Substitutions in a minibinder against a bacterial GntR family transcriptional regulator

The target is a bacterial GntR family transcriptional regulator.

Target sequence: MPLKRVSLREQVRDALLRDILRGVYAPGERLVEMKIARDLGTSQAPVREALRELEAIGFITSQPHRGAVVGDIWKRGLHEIYAVRGGLEELATRLATPRLRSDVSLLQGEVDAMRQAALGGDIDALITHSYHFHRIIIEASDNLLLLSVWQGLHIETRTTITMMAPGLDLLAVAASHQPIVDAIASGDVEHACRVAREHQEYFARLPVPAGAPESAAF

Starting binder sequence: SEEEEYEKLLREFQQEAYAPIVDGDEEELEKVFRKFLPKASKSARRRFRREYRNRRRLFRRFNRLVRRR

Structure prediction before any mutation:
Amino acid sequence: MPLKRVSLREQVRDALLRDILRGVYAPGERLVEMKIARDLGTSQAPVREALRELEAIGFITSQPHRGAVVGDIWKRGLHEIYAVRGGLEELATRLATPRLRSDVSLLQGEVDAMRQAALGGDIDALITHSYHFHRIIIEASDNLLLLSVWQGLHIETRTTITMMAPGLDLLAVAASHQPIVDAIASGDVEHACRVAREHQEYFARLPVPAGAPESAAF
Amino acid sequence: SEEEEYEKLLREFQQEAYAPIVDGDEEELEKVFRKFLPKASKSARRRFRREYRNRRRLFRRFNRLVRRR
Repeated sequence: MPLKRVSLREQVRDALLRDILRGVYAPGERLVEMKIARDLGTSQAPVREALRELEAIGFITSQPHRGAVVGDIWKRGLHEIYAVRGGLEELATRLATPRLRSDVSLLQGEVDAMRQAALGGDIDALITHSYHFHRIIIEASDNLLLLSVWQGLHIETRTTITMMAPGLDLLAVAASHQPIVDAIASGDVEHACRVAREHQEYFARLPVPAGAPESAAF
Repeated sequence: SEEEEYEKLLREFQQEAYAPIVDGDEEELEKVFRKFLPKASKSARRRFRREYRNRRRLFRRFNRLVRRR
């Protein structure tokens, strides 16, 4: 297969991504466009475009008066994201339970697919069905702002990073979704909310993936 | 125990597989696999090949999501 020409933006993005994921740029570190351009021997435009792309997938945050800052997607960032996700999915579950309780077949289908993926050792299918499972609940909340905020958490990318962690039991991960389905089917809104929150809190406490950089915070 | 030994092997493989995945280097990922496969006991090799398949799938998903490839 012939090599494709890679644009300057893509080359800058890949170089920055590598440095972020290897810890050359620490979480919380400011990234200065002009310095990066100078270090890479390019103009600021492809650097700015690359930073925007990294922000779109959650590796960079733009902050007023601070510019581009490296996100902490490993230790502190995982705790923060699962805490926020836990709150959003708890709210979504509260709103969705009255609508889903009479027919949880779509949710149950995703759990069954996750179980089959886990039994077959198919981590990619497991991640896909886990994403769809949670999205069904978010969409059933019938709140477009909630969906937009939830999508902005870069769930699929962060789940992929979480699944890089060593020693994860795929069948246990799949099975952990069944109590949510059961609670929603019961129609007990407070119980369903509690179960949904606990599900996210479990993942918030998982160890960071091996080889991930330490957080710069403290 | 045999299970404890497998879990140790798996953790070490997954640790070394991290860099090729984040670098987008499929050839290096395969080299890590070939380095660790002989360390697996005879009874564990099928399980270990499945783990490699999972790391390749994570590699491809990661590239699609973060490198748009």

All structures and binding effects described here are predicted from modelled interfaces, not measured.

Variant 1. Y18L and L58F are made in the starting binder, the first parent sequence. Binder Tyr18 hydrogen-bonds to the target's Leu21 backbone and touches its Trp74, Gly211 and Ala212, while binder Leu58 rests against target Ile123, Met163 and Met164. The pair is predicted to render the binder far less sticky toward the target. No reliable pose emerges, so neither the lost tyrosine nor the added bulk at position 58 can be singled out.

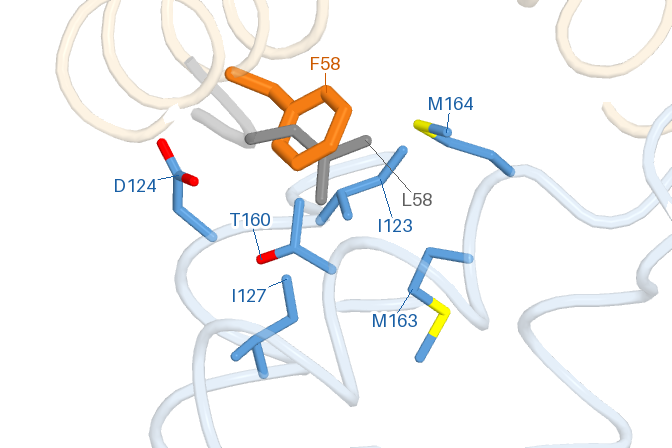
L58F is shown with target Ile123, Met163 and Met164, with the old side chain gray, the new one orange and target residues blue. Each close-up shows one of several predicted models, with close polar atoms joined by dashes; a bond that most other predictions lack is treated as absent in the text.

Variant 2. D23K and R61L replace two charged binder residues. Asp23 forms a salt bridge with target Arg22, and Arg61 bridges target Asp124 and Glu156 while hydrogen-bonding to Thr128. The variant is likely a far poorer binder than the parent sequence. It cannot be placed with confidence, plausibly because both substitutions remove a charge that complements the target.

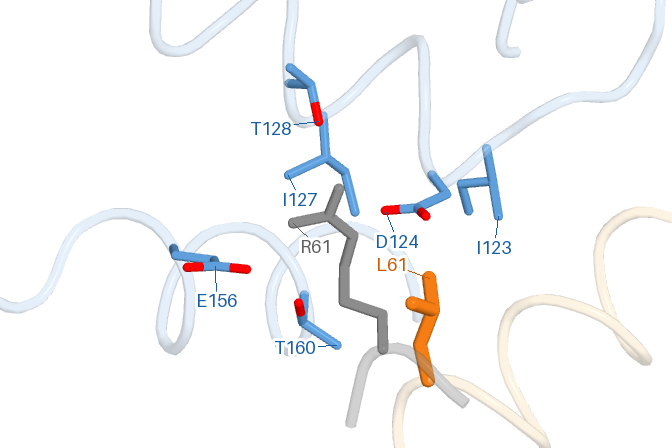
R61L is shown with target Asp124, Thr128 and Glu156.

Variant 3. N54Y replaces a binder asparagine in helix 3 that touches target Ile123 and hydrogen-bonds to its backbone. The computed result is weaker binding. Tyr54 contacts target Ile123 and Leu170 and bonds to the Met163 backbone instead, while binder Arg55 and Arg57 lose packing against target Met164 and Asp122, respectively. The ring may fit at its neighbors' expense.

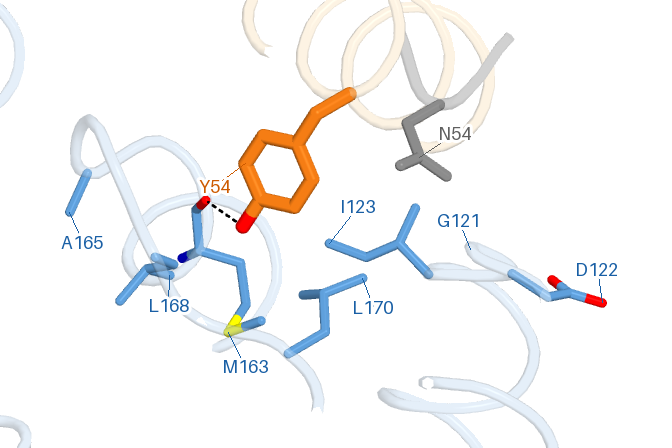
N54Y is shown with target Ile123, Met163 and Leu170.

Variant 4. R55H and R57F change those neighbors. Binder Arg55 touches target Met164 and bonds to its backbone, and binder Arg57 lies against target Asp122 and Asp124, forming a salt bridge with the former. In the model, the pair makes the binder less sticky. His55 has no stable contact and Phe57 touches only target Ile123, suggesting that an aromatic ring is a poor partner for this acidic patch, although either substitution could contribute.

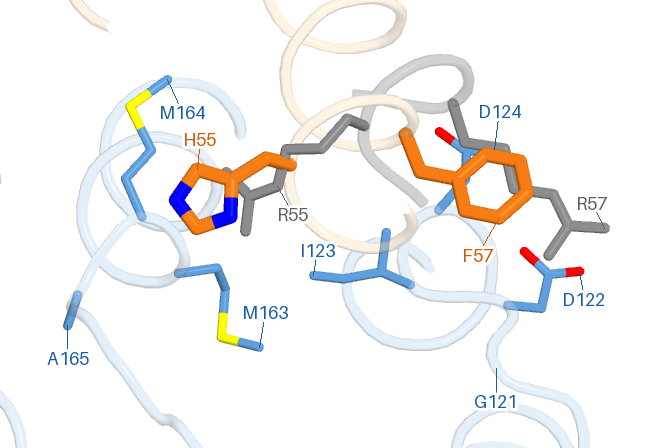
R55H and R57F are shown with target Asp122, Ile123, Asp124 and Met164.

Variant 5. R55V and R57K replace the same binder arginines, which contact target Met164 and the Asp122 region. The variant is likely on par with the parent sequence, which is retained. Val55 makes no lasting contact, but Lys57 keeps the salt bridge to target Asp122 and touches Ile123. The contacts of binder Arg55 thus appear dispensable, at least while position 57 still engages that aspartate.

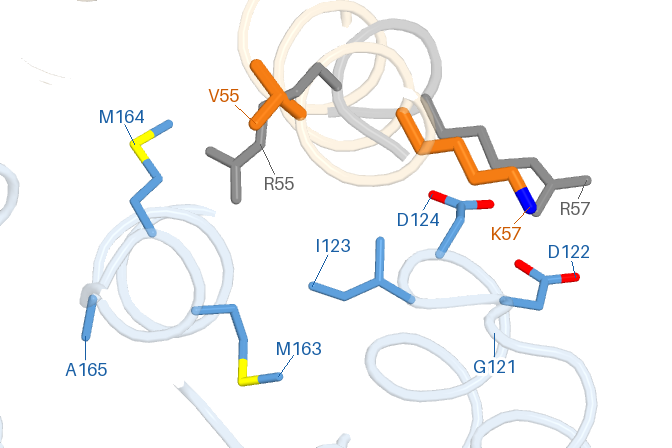
R55V and R57K are shown with target Asp122, Ile123 and Met164.

Variant 6. A19L, N54Y and R57S are combined. Binder Ala19 grazes target Arg22, Asn54 bonds to the target Ile123 backbone, and Arg57 pairs with target Asp122. Tighter binding is computed, and this variant becomes the parent sequence. Leu19 reaches target Gly211, Tyr54 bonds to the target Ala118 backbone, and Ser57 touches target Asp122 while bonding to the backbones of Ile123 and Asp124. Since N54Y alone is unfavorable, the small serine may make room for the ring, or Leu19 may offset its cost.

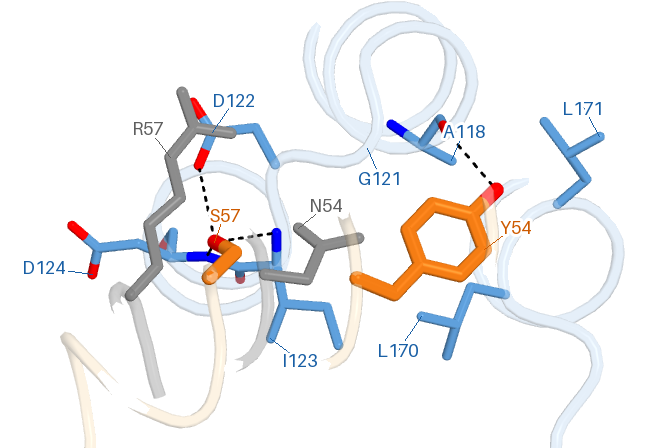
N54Y and R57S are shown with target Ala118, Asp122, Ile123 and Asp124.

Variant 7. R11I replaces a binder arginine in helix 1 that leans on target Pro166. The substitution renders the modelled binder stickier and is carried forward. Ile11 only brushes target Pro166 and Gly167, so the contacts do not explain the gain.

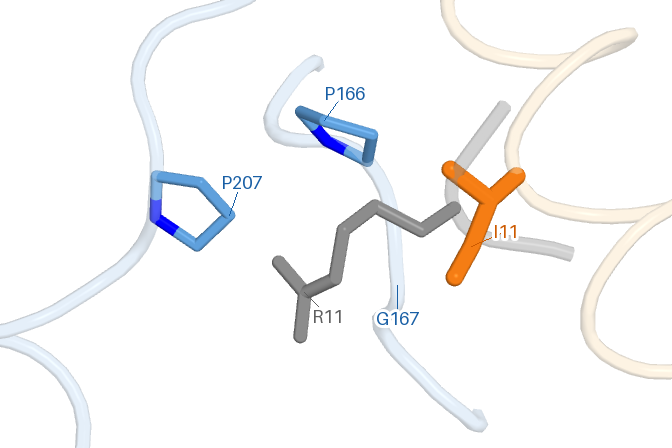
R11I is shown with target Pro166 and Gly167.

Variant 8. K8R, Q14H and R50V come together. Binder Lys8 has no stable contact, Gln14 touches target Pro166 and bonds to the Gly167 backbone, and Arg50 touches target Leu119. The result is likely a much poorer binder than the parent sequence. Arg8 and Val50 do not engage the target, and His14 stays on target Pro166 without the hydrogen bond. Losing that bond is a plausible cause, though it is not isolated here.

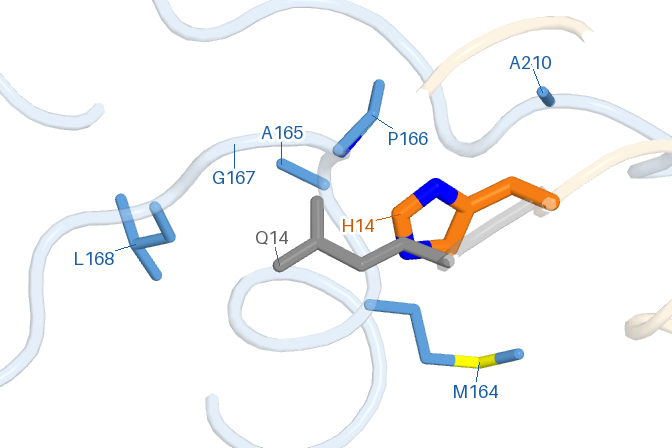
Q14H is shown with target Pro166 and Gly167.

Variant 9. V22I enlarges a binder valine that touches target Arg18 and Leu21, and Y54N removes the ring lying against target Ala118, Gly121 and Leu170. Binding is computed to be tighter, and both substitutions enter the parent sequence. Ile22 contacts target Leu21, Arg22 and Met164, while Asn54 bonds to the target backbone at Gly121, Asp122 and Ile123. Fuller hydrophobic packing, a better polar match to that backbone, or both may be responsible.

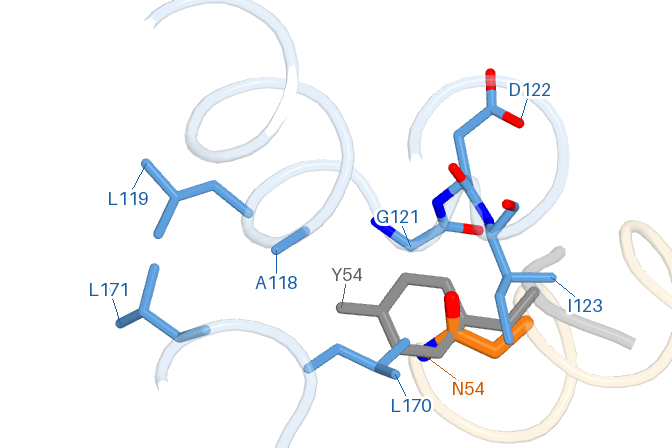
Y54N is shown with target Gly121, Asp122, Ile123 and Leu170.

Variant 10. Q14L removes the amide from the binder residue that sits against target Pro166 and bonds to the Gly167 backbone. It is predicted to leave the binder far less sticky. No dependable pose is found. Leucine is similar in size to glutamine but has no side-chain hydrogen-bonding group, so this single substitution suggests that the amide helps anchor helix 1 to the target loop.

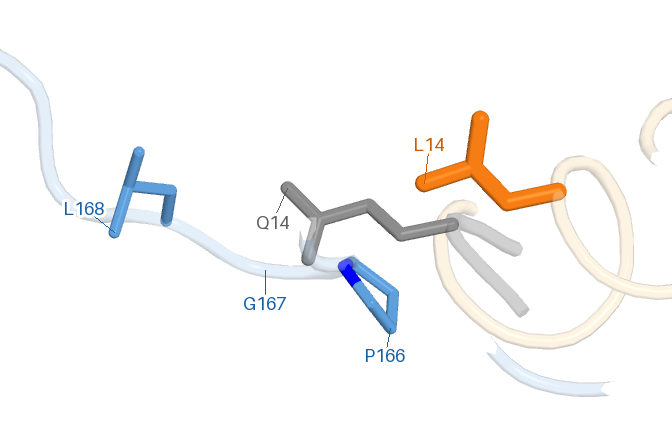
Q14L is shown with target Pro166, Gly167 and Leu168.

Variant 11. R50V and R61F replace binder Arg50, which now touches target Gly121, and binder Arg61, which bridges target Asp124 and Glu156. The variant is expected to bind far more poorly than the parent sequence. Val50 has no stable contact. Phe61 fits against target Asp124, Ile127, Glu156 and Thr160 without salt bridges or hydrogen bonds, which probably leaves the carboxylates uncompensated beside a nonpolar ring.

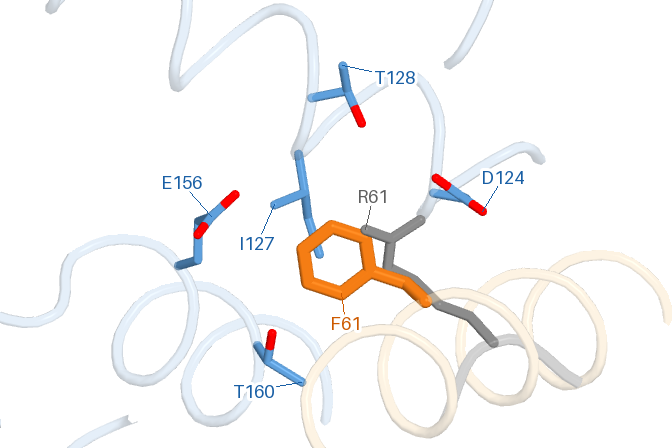
R61F is shown with target Asp124, Ile127, Glu156 and Thr160.

Variant 12. S57R and R68G change binder Ser57, which bonds to target Asp122 and the adjoining backbone, and binder Arg68, a loop residue touching target Arg18. The calculation gives tighter binding, and the pair is carried forward. Arg57 regains the salt bridge to target Asp122, bonds to the Gly121 backbone and lies along Ile123 and Asp124, while binder Gly68 makes no lasting contact. The restored charge pair may explain the gain, but the glycine could also contribute.

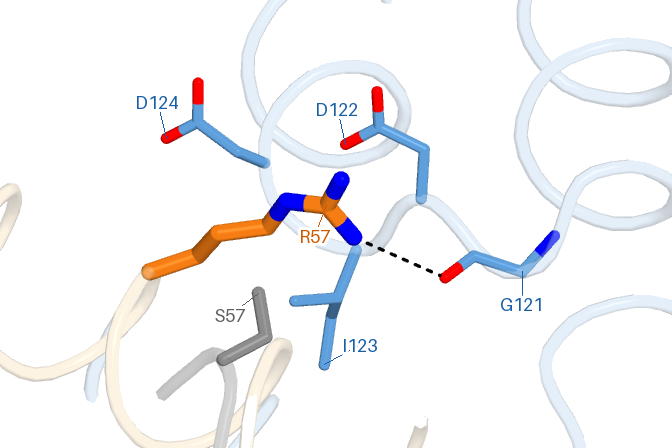
S57R is shown with target Gly121, Asp122, Ile123 and Asp124.

Variant 13. Y18V and R61Y alter binder Tyr18, now resting on target Met164, Pro209 and Ala212, and the arginine that bridges target Asp124 and Glu156. Together they render the binder far less sticky in the model. Val18 scarcely reaches target Met164, and Tyr61 hydrogen-bonds to target Glu156 but forms no salt bridge. Both the reduced packing and the missing charge are likely costs.

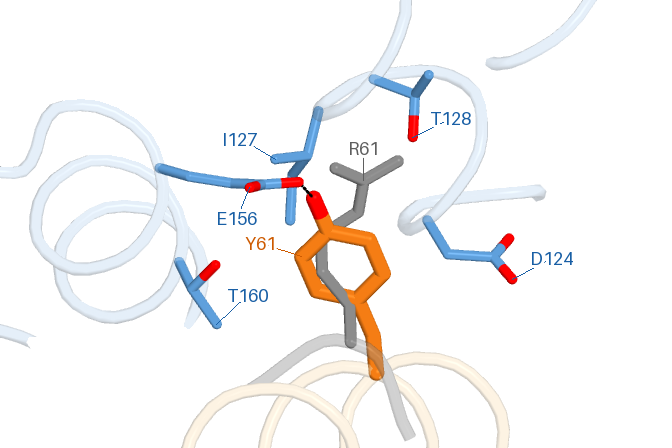
R61Y is shown with target Asp124, Glu156 and Thr160.

Variant 14. N54Y, L58H and V66M all fall in binder helix 3. Asn54 bonds to the target backbone at Gly121 and Ile123, Leu58 contacts target Ile123, Met163 and Met164, and Val66 contacts target Leu17 and Phe59. This is likely a far poorer binder than the parent sequence. Its placement is too uncertain to assign contacts. A polar histidine facing hydrophobic residues is one possible cause, and the added bulk at positions 54 and 66 is another.

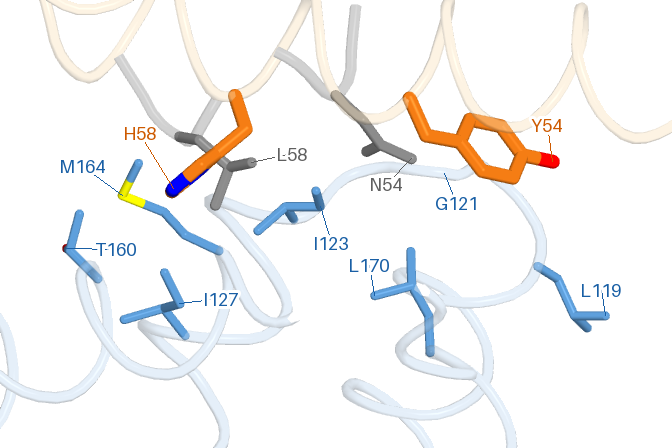
N54Y and L58H are shown with target Gly121, Ile123 and Met164.

Variant 15. L19K, R55L and R61K are made together. Binder Leu19 touches target Arg22, Arg55 bonds to the target Met164 backbone, and Arg61 pairs with target Asp124 and Glu156. Much weaker binding is computed. Lys19 puts a positive charge near target Arg22, Leu55 only grazes target Met164, and binder Gln14 loses its hydrogen bond. Lys61 keeps the salt bridges, though not the bond to the target Asp124 backbone, so repulsion at position 19 may account for much of the loss.

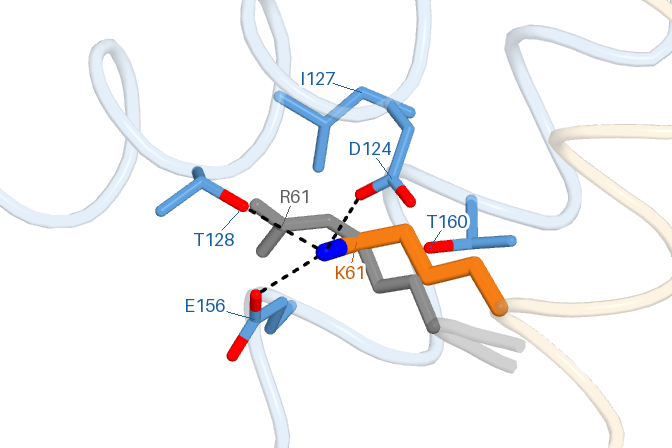
R61K is shown with target Asp124, Thr128 and Glu156.

Variant 16. Q15F and R67K replace binder Gln15, which touches target Pro166 and Ala210, and binder Arg67, which forms a salt bridge with target Asp14 and touches Leu17. The pair is predicted to make the binder far less sticky. Phe15 contacts target Pro166 and Ala216. Lys67 bonds through its backbone to target Arg13 and touches Asp14 without the salt bridge. That lost pairing may loosen the end of helix 3, although the two effects cannot be separated.

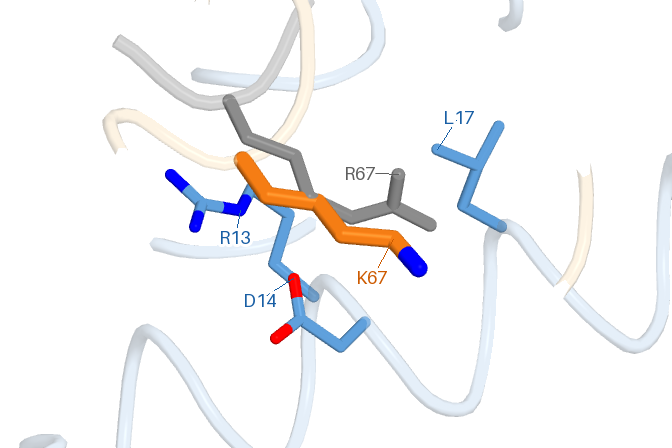
R67K is shown with target Arg13, Asp14 and Leu17.

The best design is variant 12, which is predicted to bind far better than the starting binder and has a confidently modelled interface. It carries R11I, A19L, V22I and R68G, with positions 54 and 57 back at their original residues.

Final binder sequence: SEEEEYEKLLIEFQQEAYLPIIDGDEEELEKVFRKFLPKASKSARRRFRREYRNRRRLFRRFNRLVRGR

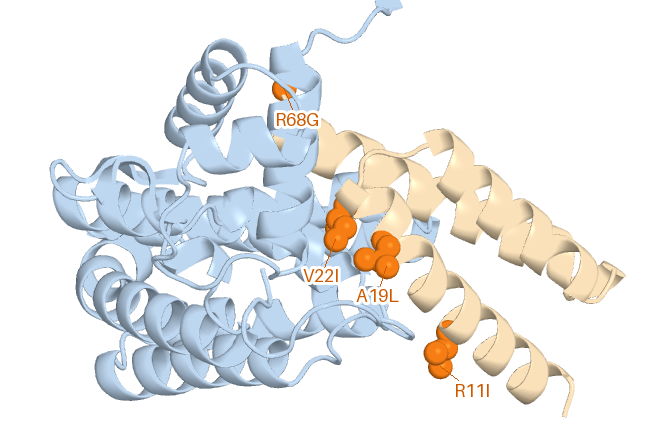
The final complex is shown with the target pale blue, the binder pale orange and the side chains that differ from the start as orange spheres.

The predictions favor a binder whose helix 3 offers positive charges to the target's acidic residues: Arg61 to Asp124 and Glu156, Arg57 to Asp122, and Arg67 to Asp14. Every variant lacking Arg61 fares far worse, though each also carries other substitutions. Position 57 is more tolerant, accepting lysine or serine in some combinations. Between these charges, binder Leu58, Phe62 and Val66 cover hydrophobic target residues including Ile123, Met164, Leu21 and Phe59, while a small amide at position 54 suits the target backbone near Ile123.

On binder helix 1, the predictions favor Gln14 for its bond to the target Gly167 backbone, a large aromatic side chain at position 18, and aliphatic residues at positions 19 and 22 beside target Arg22 and Leu21. Isoleucine is also preferred to arginine at position 11, for no evident structural reason. The predictions argue against removing the amide at position 14 and, less directly, against a positive charge near target Arg22, a small residue at position 18, rings at position 58 and uncharged side chains at position 61.